# Side-chain replacements in a minibinder against phage tail assembly chaperone G

The target was phage tail assembly chaperone G from Vagococcus salmoninarum: MSKIKEFKLELFDEKTEGVETITVHKFVSTGDLYETIEVAERFENPELTFKEQIDTAMGVITSVFGGQKTSDGKKVDAKLIKERLSSEDFMTVAQEIIMIKTGQDPNWTPPVAN

The starting design was a 75-residue minibinder: MDPYEYTEEEKRRIREAQEAIERLIREGASEEEVAELARRELAEFRRAFPDAISAQMSLQFFVFAILVLHRIRNQ

Folding the sequences together gives this model.
């Protein structure tokens, strides 16, 4: 069993009009667990605005992928994620990171309405 | 309307959904029972507010966080 976890992020590549997958292998520490629990507790707050929720999720994504490079030499940061991450994938990517960092099965699907 | 703002009715329904789920947790329901309620609350919210995409996403995140924390706290 590996203590190294795999994280994937799919970004749109304008030149190929396809998707580039960035893969990060990272040791998930007890510190990561504690930080991730704090993030989940923040999401439990019913007073959290949608913007605050999105900004918090962006922080989760950049905590893993920030500083990585795309094939066209761009640094992954919040601006690049806003430009290249599909709006359909944004919630899923953040949730998957939270699940992995808390030792949960990444295949566990959150409740979905018809 | 600002796409980042909820109406007061949407906020109320989100709080009601969260409270229903949290009440079921406090009553000692199984993880499966809590997940079933969460699915129903999301489906009902989408039916009540089919055009409120940001509110639907927000409720999905709230429900996700509650379920993850419930699992962690019961380990």
């Amino acid at each position: 069993m590996s203590k190294i976890k795999e994280f994937k992020l799919e970004l749109f590549d304008e030149k190929t009009e396809g998707v580039e997958t960035i893969t990060v292998h990272k040791f998930v520490s007890t510190g990561d667990l504690y930080e991730t629990i704090e993030v989940a507790e923040r999401f439990e707050n019913p007073e959290l605005t949608f913007k605050e929720q999105i900004d918090t999720a962006m922080g989760v994504i950049t905590s893993v992928f920030g500083g990585q490079k795309t094939s066209d030499g761009k640094k992954v940061d919040a601006k690049l994620i806003k430009e290249r991450l599909s709006s359909e994938d944004f919630m899923t990517v953040a949730q998957e990171i939270i699940m992995i960092k808390t030792g949960q099965d990444p295949n566990w699907t959150p409740p979905v309405a018809n | 309307m600002d796409p980042y703002e909820y109406t007061e009715e949407e906020k109320r329904r989100i709080r009601e959904a969260q409270e229903a789920i949290e009440r079921l947790i406090r009553e000692g329901a199984s993880e499966e029972e809590v997940a079933e309620l969460a699915r129903r609350e999301l489906a009902e919210f989408r039916r009540a507010f089919p055009d409120a995409i940001s509110a639907q996403m927000s409720l999905q995140f709230f429900v996700f966080a509650i379920l993850v924390l419930h699992r962690i706290r019961n380990q």

The site combined several target helices with a loop near the target's C-terminus. Binder helix 3 supplied most of the interface: F61 lay against target F43, A57, M91 and Q95, F64 met target Q95, I98, M99 and W108, and R73 formed salt bridges with target E41 and E44. The binder's N-terminal loop covered target F50, while helix 2 faced target P111. Below, residues belong to the binder unless marked as the target's. All structures and outcomes here came from computation, and no affinity was measured.

1. Y4F was predicted to be harmless but no improvement, so the starting design stayed. In the N-terminal loop, Y4 had rested against target F50 and K51. Without the hydroxyl, the ring kept only the first contact, and F61 lost touch with target Q95, at no evident cost.

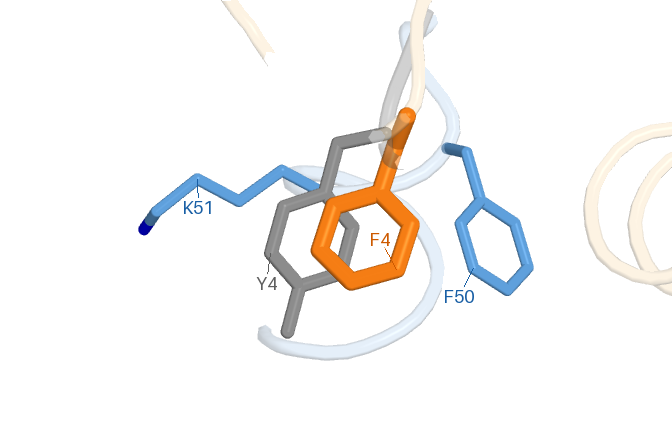
Y4F beside target F50 and K51, with the old side chain in gray, the new one in orange and target residues in blue. Here and below, any dashes link polar atoms that lie close in one sampled model; a bond that most other predictions lack is treated as absent in the text.

2. S54F left computed binding about level and was set aside. Serine and phenylalanine both contacted target F50 from this helix 3 position. Neither the larger nonpolar surface nor a new hydrogen bond from Q18 to the backbone of target E44 brought a net benefit.

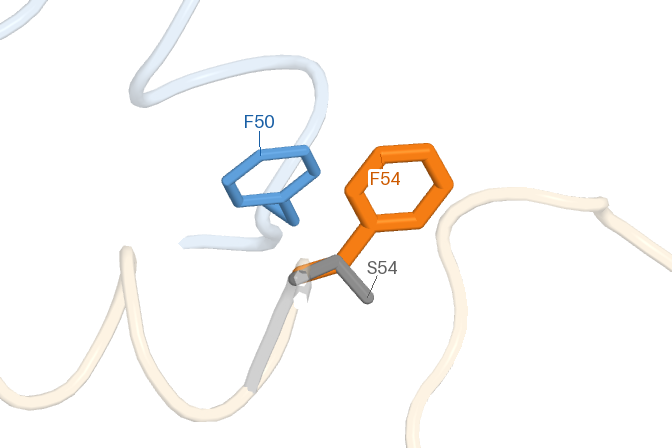
S54F beside target F50.

3. With A35R, computed binding went up, and the variant became the best design so far. Alanine on helix 2 had only grazed target P111, whereas arginine hydrogen-bonded to the backbone of target T109. Its length and hydrogen-bond donors probably suited the accessible backbone of a loop. Elsewhere, R15 gained a salt bridge with target E47, E31 a hydrogen bond to target W108, and L42 a contact with target A113.

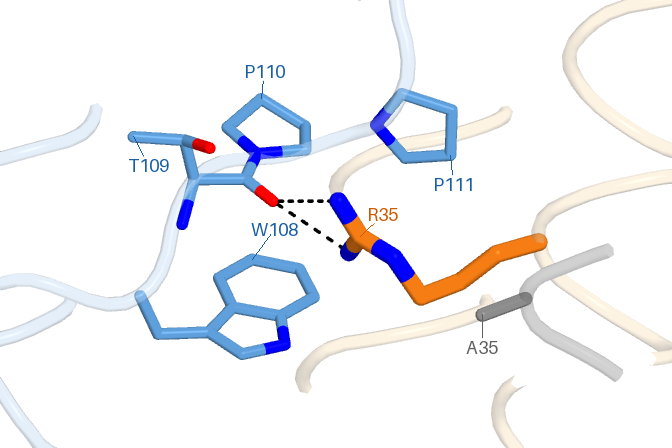
A35R with target W108, T109, P110 and P111.

4. R39A was expected to hurt and was dropped. This helix 2 arginine had lightly touched target P111 and V112, and alanine retained only the slight proline contact. R35 gained contact with target W108, but L42 lost target V112. The long side chain may have helped seat the target loop, although its own contacts explained little.

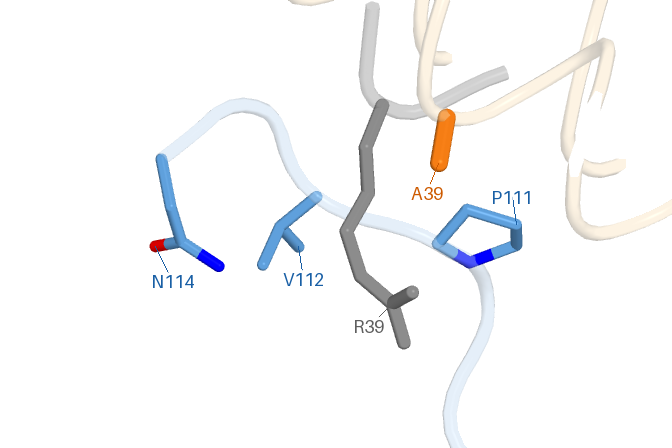
R39A with target P111, V112 and N114.

5. A38L was predicted to be very harmful and was rejected. A38, on helix 2, had sat against target P111, and with leucine the complex could not be modelled reliably. A likely inference is that there was too little room beside the proline for a larger side chain.

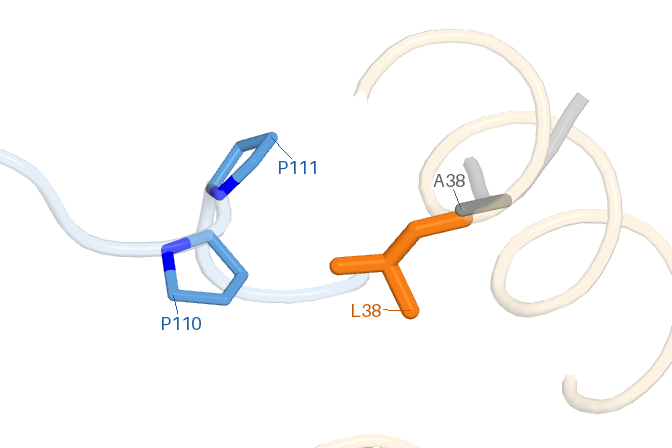
A38L beside target P110 and P111.

6. R73K made little difference to computed binding and was not kept. Near the end of helix 3, arginine had paired with target E41 and E44, while lysine held no consistent contact despite its equal charge. These salt bridges apparently contributed little, as is common where water competes for charged groups.

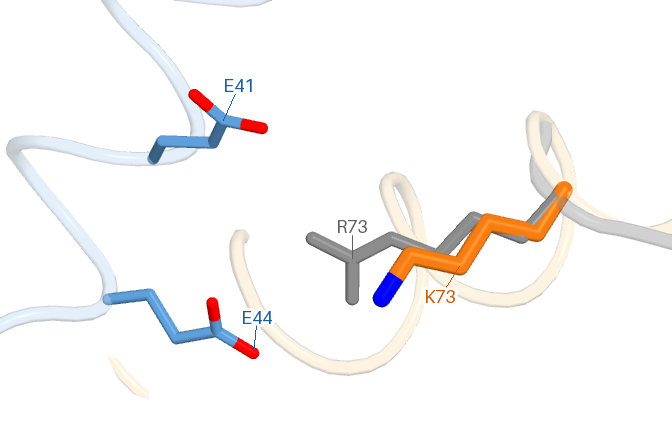
R73K with target E41 and E44.

7. S54G+A65G was expected to give a stronger binder, and both helix 3 replacements were carried forward. S54 had contacted target F50, and A65 target F43 and E44; the glycines only skimmed these surfaces. S58 now met target F50, F62 met target L48, and R35 met target W108, though the R15 salt bridge and the contacts of Q60 and V63 with target P111 disappeared. Glycine usually destabilizes a helix, but less bulk may have let this one settle more favorably. Neither replacement could be credited alone.

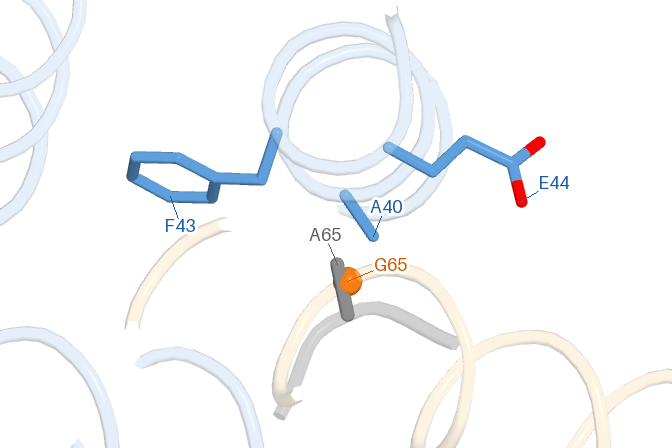
A65G with target A40, F43 and E44.

8. Computed binding went down with R35A+R46K, and this helix 2 pair was discarded. Alanine gave up the hydrogen bond to target T109 and the packing against target W108 and P111. Lysine only brushed target A113, where arginine had rested, and target N114. Hydrogen bonds from E31 to target W108 and from R71 to target Q104 also vanished. This round could not apportion the loss between the replacements.

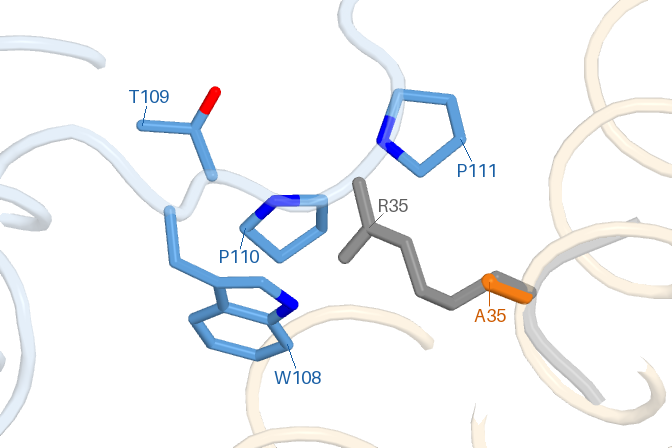
R35A with target W108, T109, P110 and P111.

9. A43L was expected neither to help nor to hurt, so alanine stayed. Leucine turned a marginal contact between helix 2 and target A113 into a fuller one. Covering a small residue so near the target's chain end probably offered little.

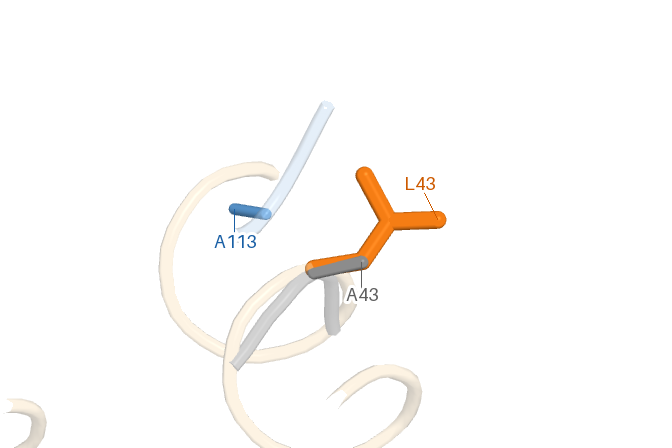
A43L beside target A113.

10. The E31Y variant was expected to be a weaker binder and was not adopted. Glutamate on helix 2 had hydrogen-bonded to target W108, whereas tyrosine scarcely reached target M99. R35 lost target P111 and Q18 lost target P46, although V68 gained target A40 and I98. A carboxylate is a good partner for tryptophan's ring NH, and losing that pairing plausibly outweighed the new packing.

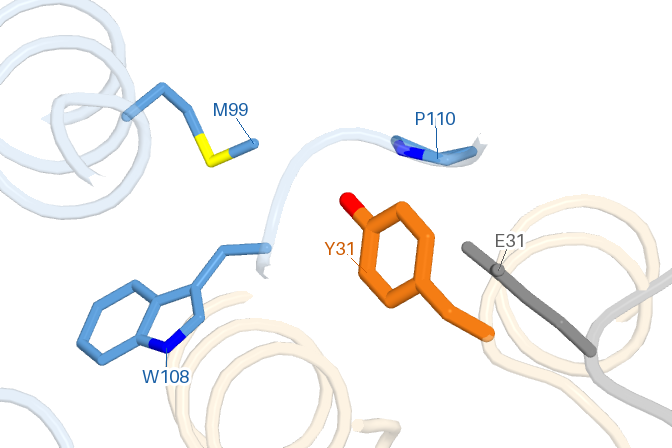
E31Y with target M99, W108 and P110.

11. R35A alone was predicted to be harmful, so arginine remained. As in round 8, its hold on target W108, T109 and P111 shrank to a faint proline contact, and E31 and R71 lost their hydrogen bonds. L42 also parted from target A113. Removing this arginine was thus enough to lower computed binding without R46K, perhaps because it positioned the target loop for its neighbors.

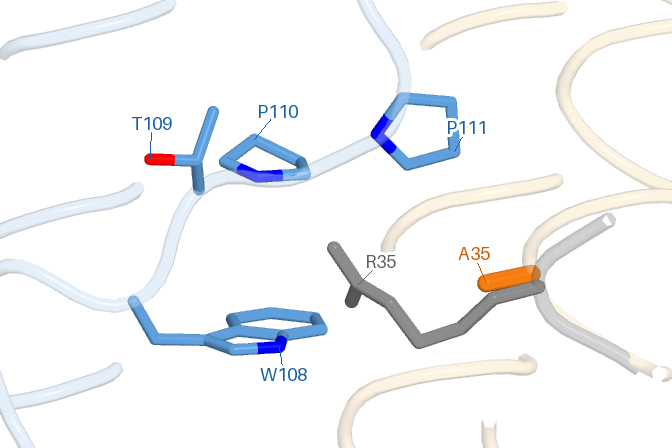
R35A beside target residues W108 through P111.

12. Y6P left computed binding essentially unchanged and was not retained. Tyrosine in the N-terminal loop had lain against target F50, which proline hardly reached, and Y4 lost target K51. An aromatic ring at position 6 therefore seemed dispensable, at least with a rigid proline in its place.

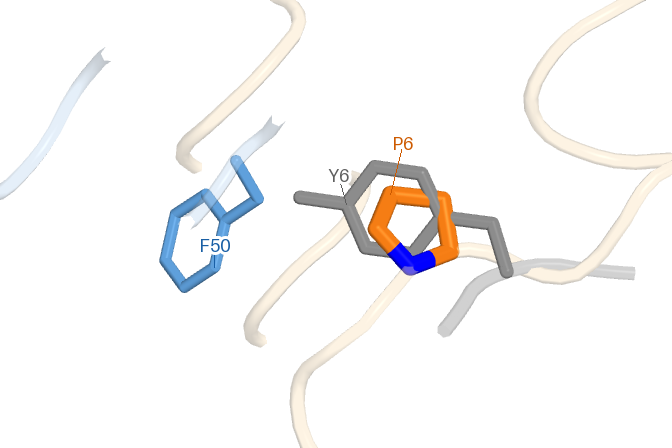
Y6P beside target F50.

13. I66V was predicted to be helpful and joined the best design so far. Although smaller, valine on helix 3 made fuller contact with target E44 than isoleucine had. V63 regained target P111 and R71 packed against target Q104, while A38 lost target P111 and F62 lost target N45. E22 also no longer lay close to the like charge of target E44. A closer fit and less repulsion may both have contributed.

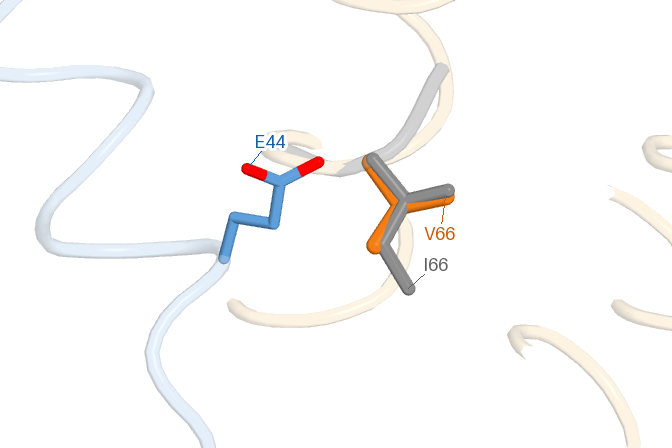
I66V beside target E44.

14. Y6F raised computed binding and was carried forward. Both rings lay against target F50, and no other contact changed, so the contacts did not explain the gain. Since proline had been tolerated here, one possibility is that the ring gave a net benefit only when freed of its polar hydroxyl.

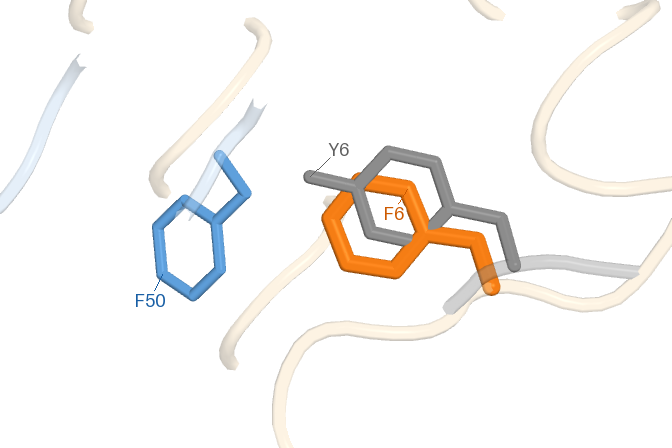
Y6F beside target F50.

15. R35Q+F64Y was expected to hurt, and neither replacement was kept. The shorter, neutral glutamine lost target T109 and P111 and only grazed target W108. On helix 3, tyrosine kept target Q95, M99 and P110 but lost target I98 and W108, perhaps because its hydroxyl suited this largely nonpolar patch poorly. Either replacement could have been responsible.

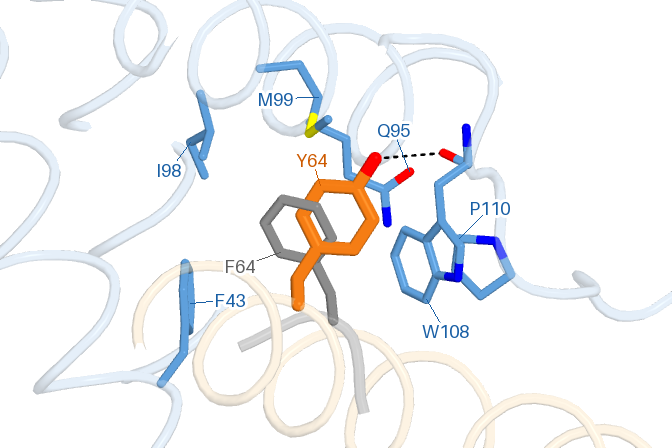
F64Y with target F43, Q95, I98, M99, W108 and P110.

16. V68A was predicted to be harmless, without improving on the best design so far, and valine stayed. From helix 3, valine had made only glancing contact with target A40, M99 and W108, and alanine still brushed the latter two. F64 gained target F43 while R35 lost target W108. Position 68 appeared to carry little of the interface.

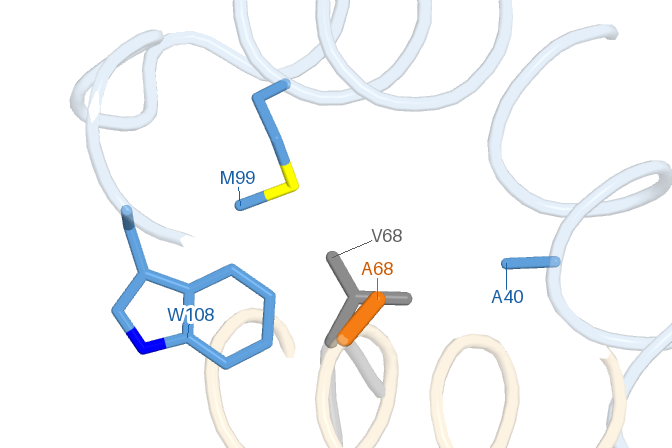
V68A with target A40, M99 and W108.

17. With L42F+R71F, computed binding went down sharply, and the pair was rejected. L42 on helix 2 had spanned target P111, V112 and A113, but phenylalanine missed the last. R71 on helix 3 had lain along target Q104 and W108, and its replacement found no stable partner. The salt bridge from R73 to target E44 and the hydrogen bond from Q75 to target Q104 were also lost. Rigid rings may have fitted poorly where more flexible chains had served, but their separate effects remained unknown.

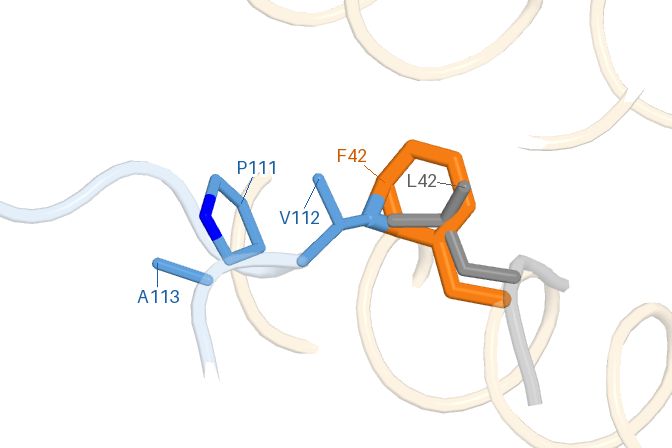
L42F with target P111, V112 and A113.

The best design overall came from round 14 and carried Y6F+A35R+S54G+A65G+I66V. It was expected to be a far stronger binder than the starting design, and its interface was predicted with confidence.

Its sequence was: MDPYEFTEEEKRRIREAQEAIERLIREGASEEEVRELARRELAEFRRAFPDAIGAQMSLQFFVFGVLVLHRIRNQ

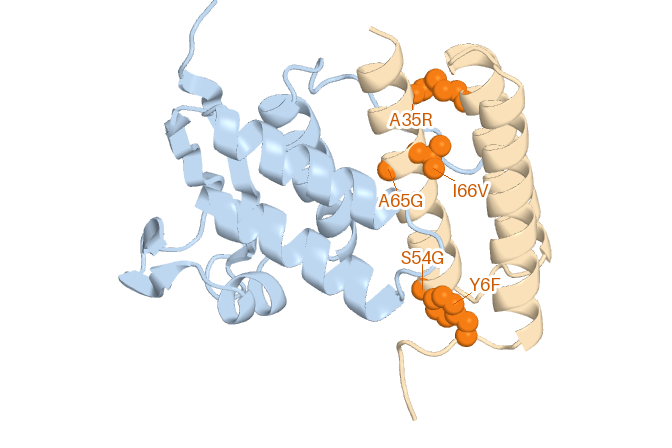
The final complex, with the target in pale blue, the binder in pale orange and side chains that differ from the start as orange spheres.

For this target, the predictions favored a largely hydrophobic helix 3 laid across the target's helices. M57, F61, F64, L67 and L69 supplied much of the packing, and S58 hydrogen-bonded to target Q53, although none of these was replaced alone. Around them, smaller residues were preferred: valine at 66, and glycines at 54 and 65 as a pair. Phenylalanine was the best residue tried at position 6, beside target F50.

At the target's C-terminal loop, the predictions favored a long hydrogen-bond donor, R35, for the backbone of target T109, and an acceptor, E31, for target W108. They argued against shortening R35 or R39 to alanine, placing tyrosine at 31 or combining R35Q with F64Y, and most strongly against leucine at 38 or paired phenylalanines at 42 and 71. Extra bulk at 43 or 54 brought no computed benefit, and the salt bridges at 73 appeared optional.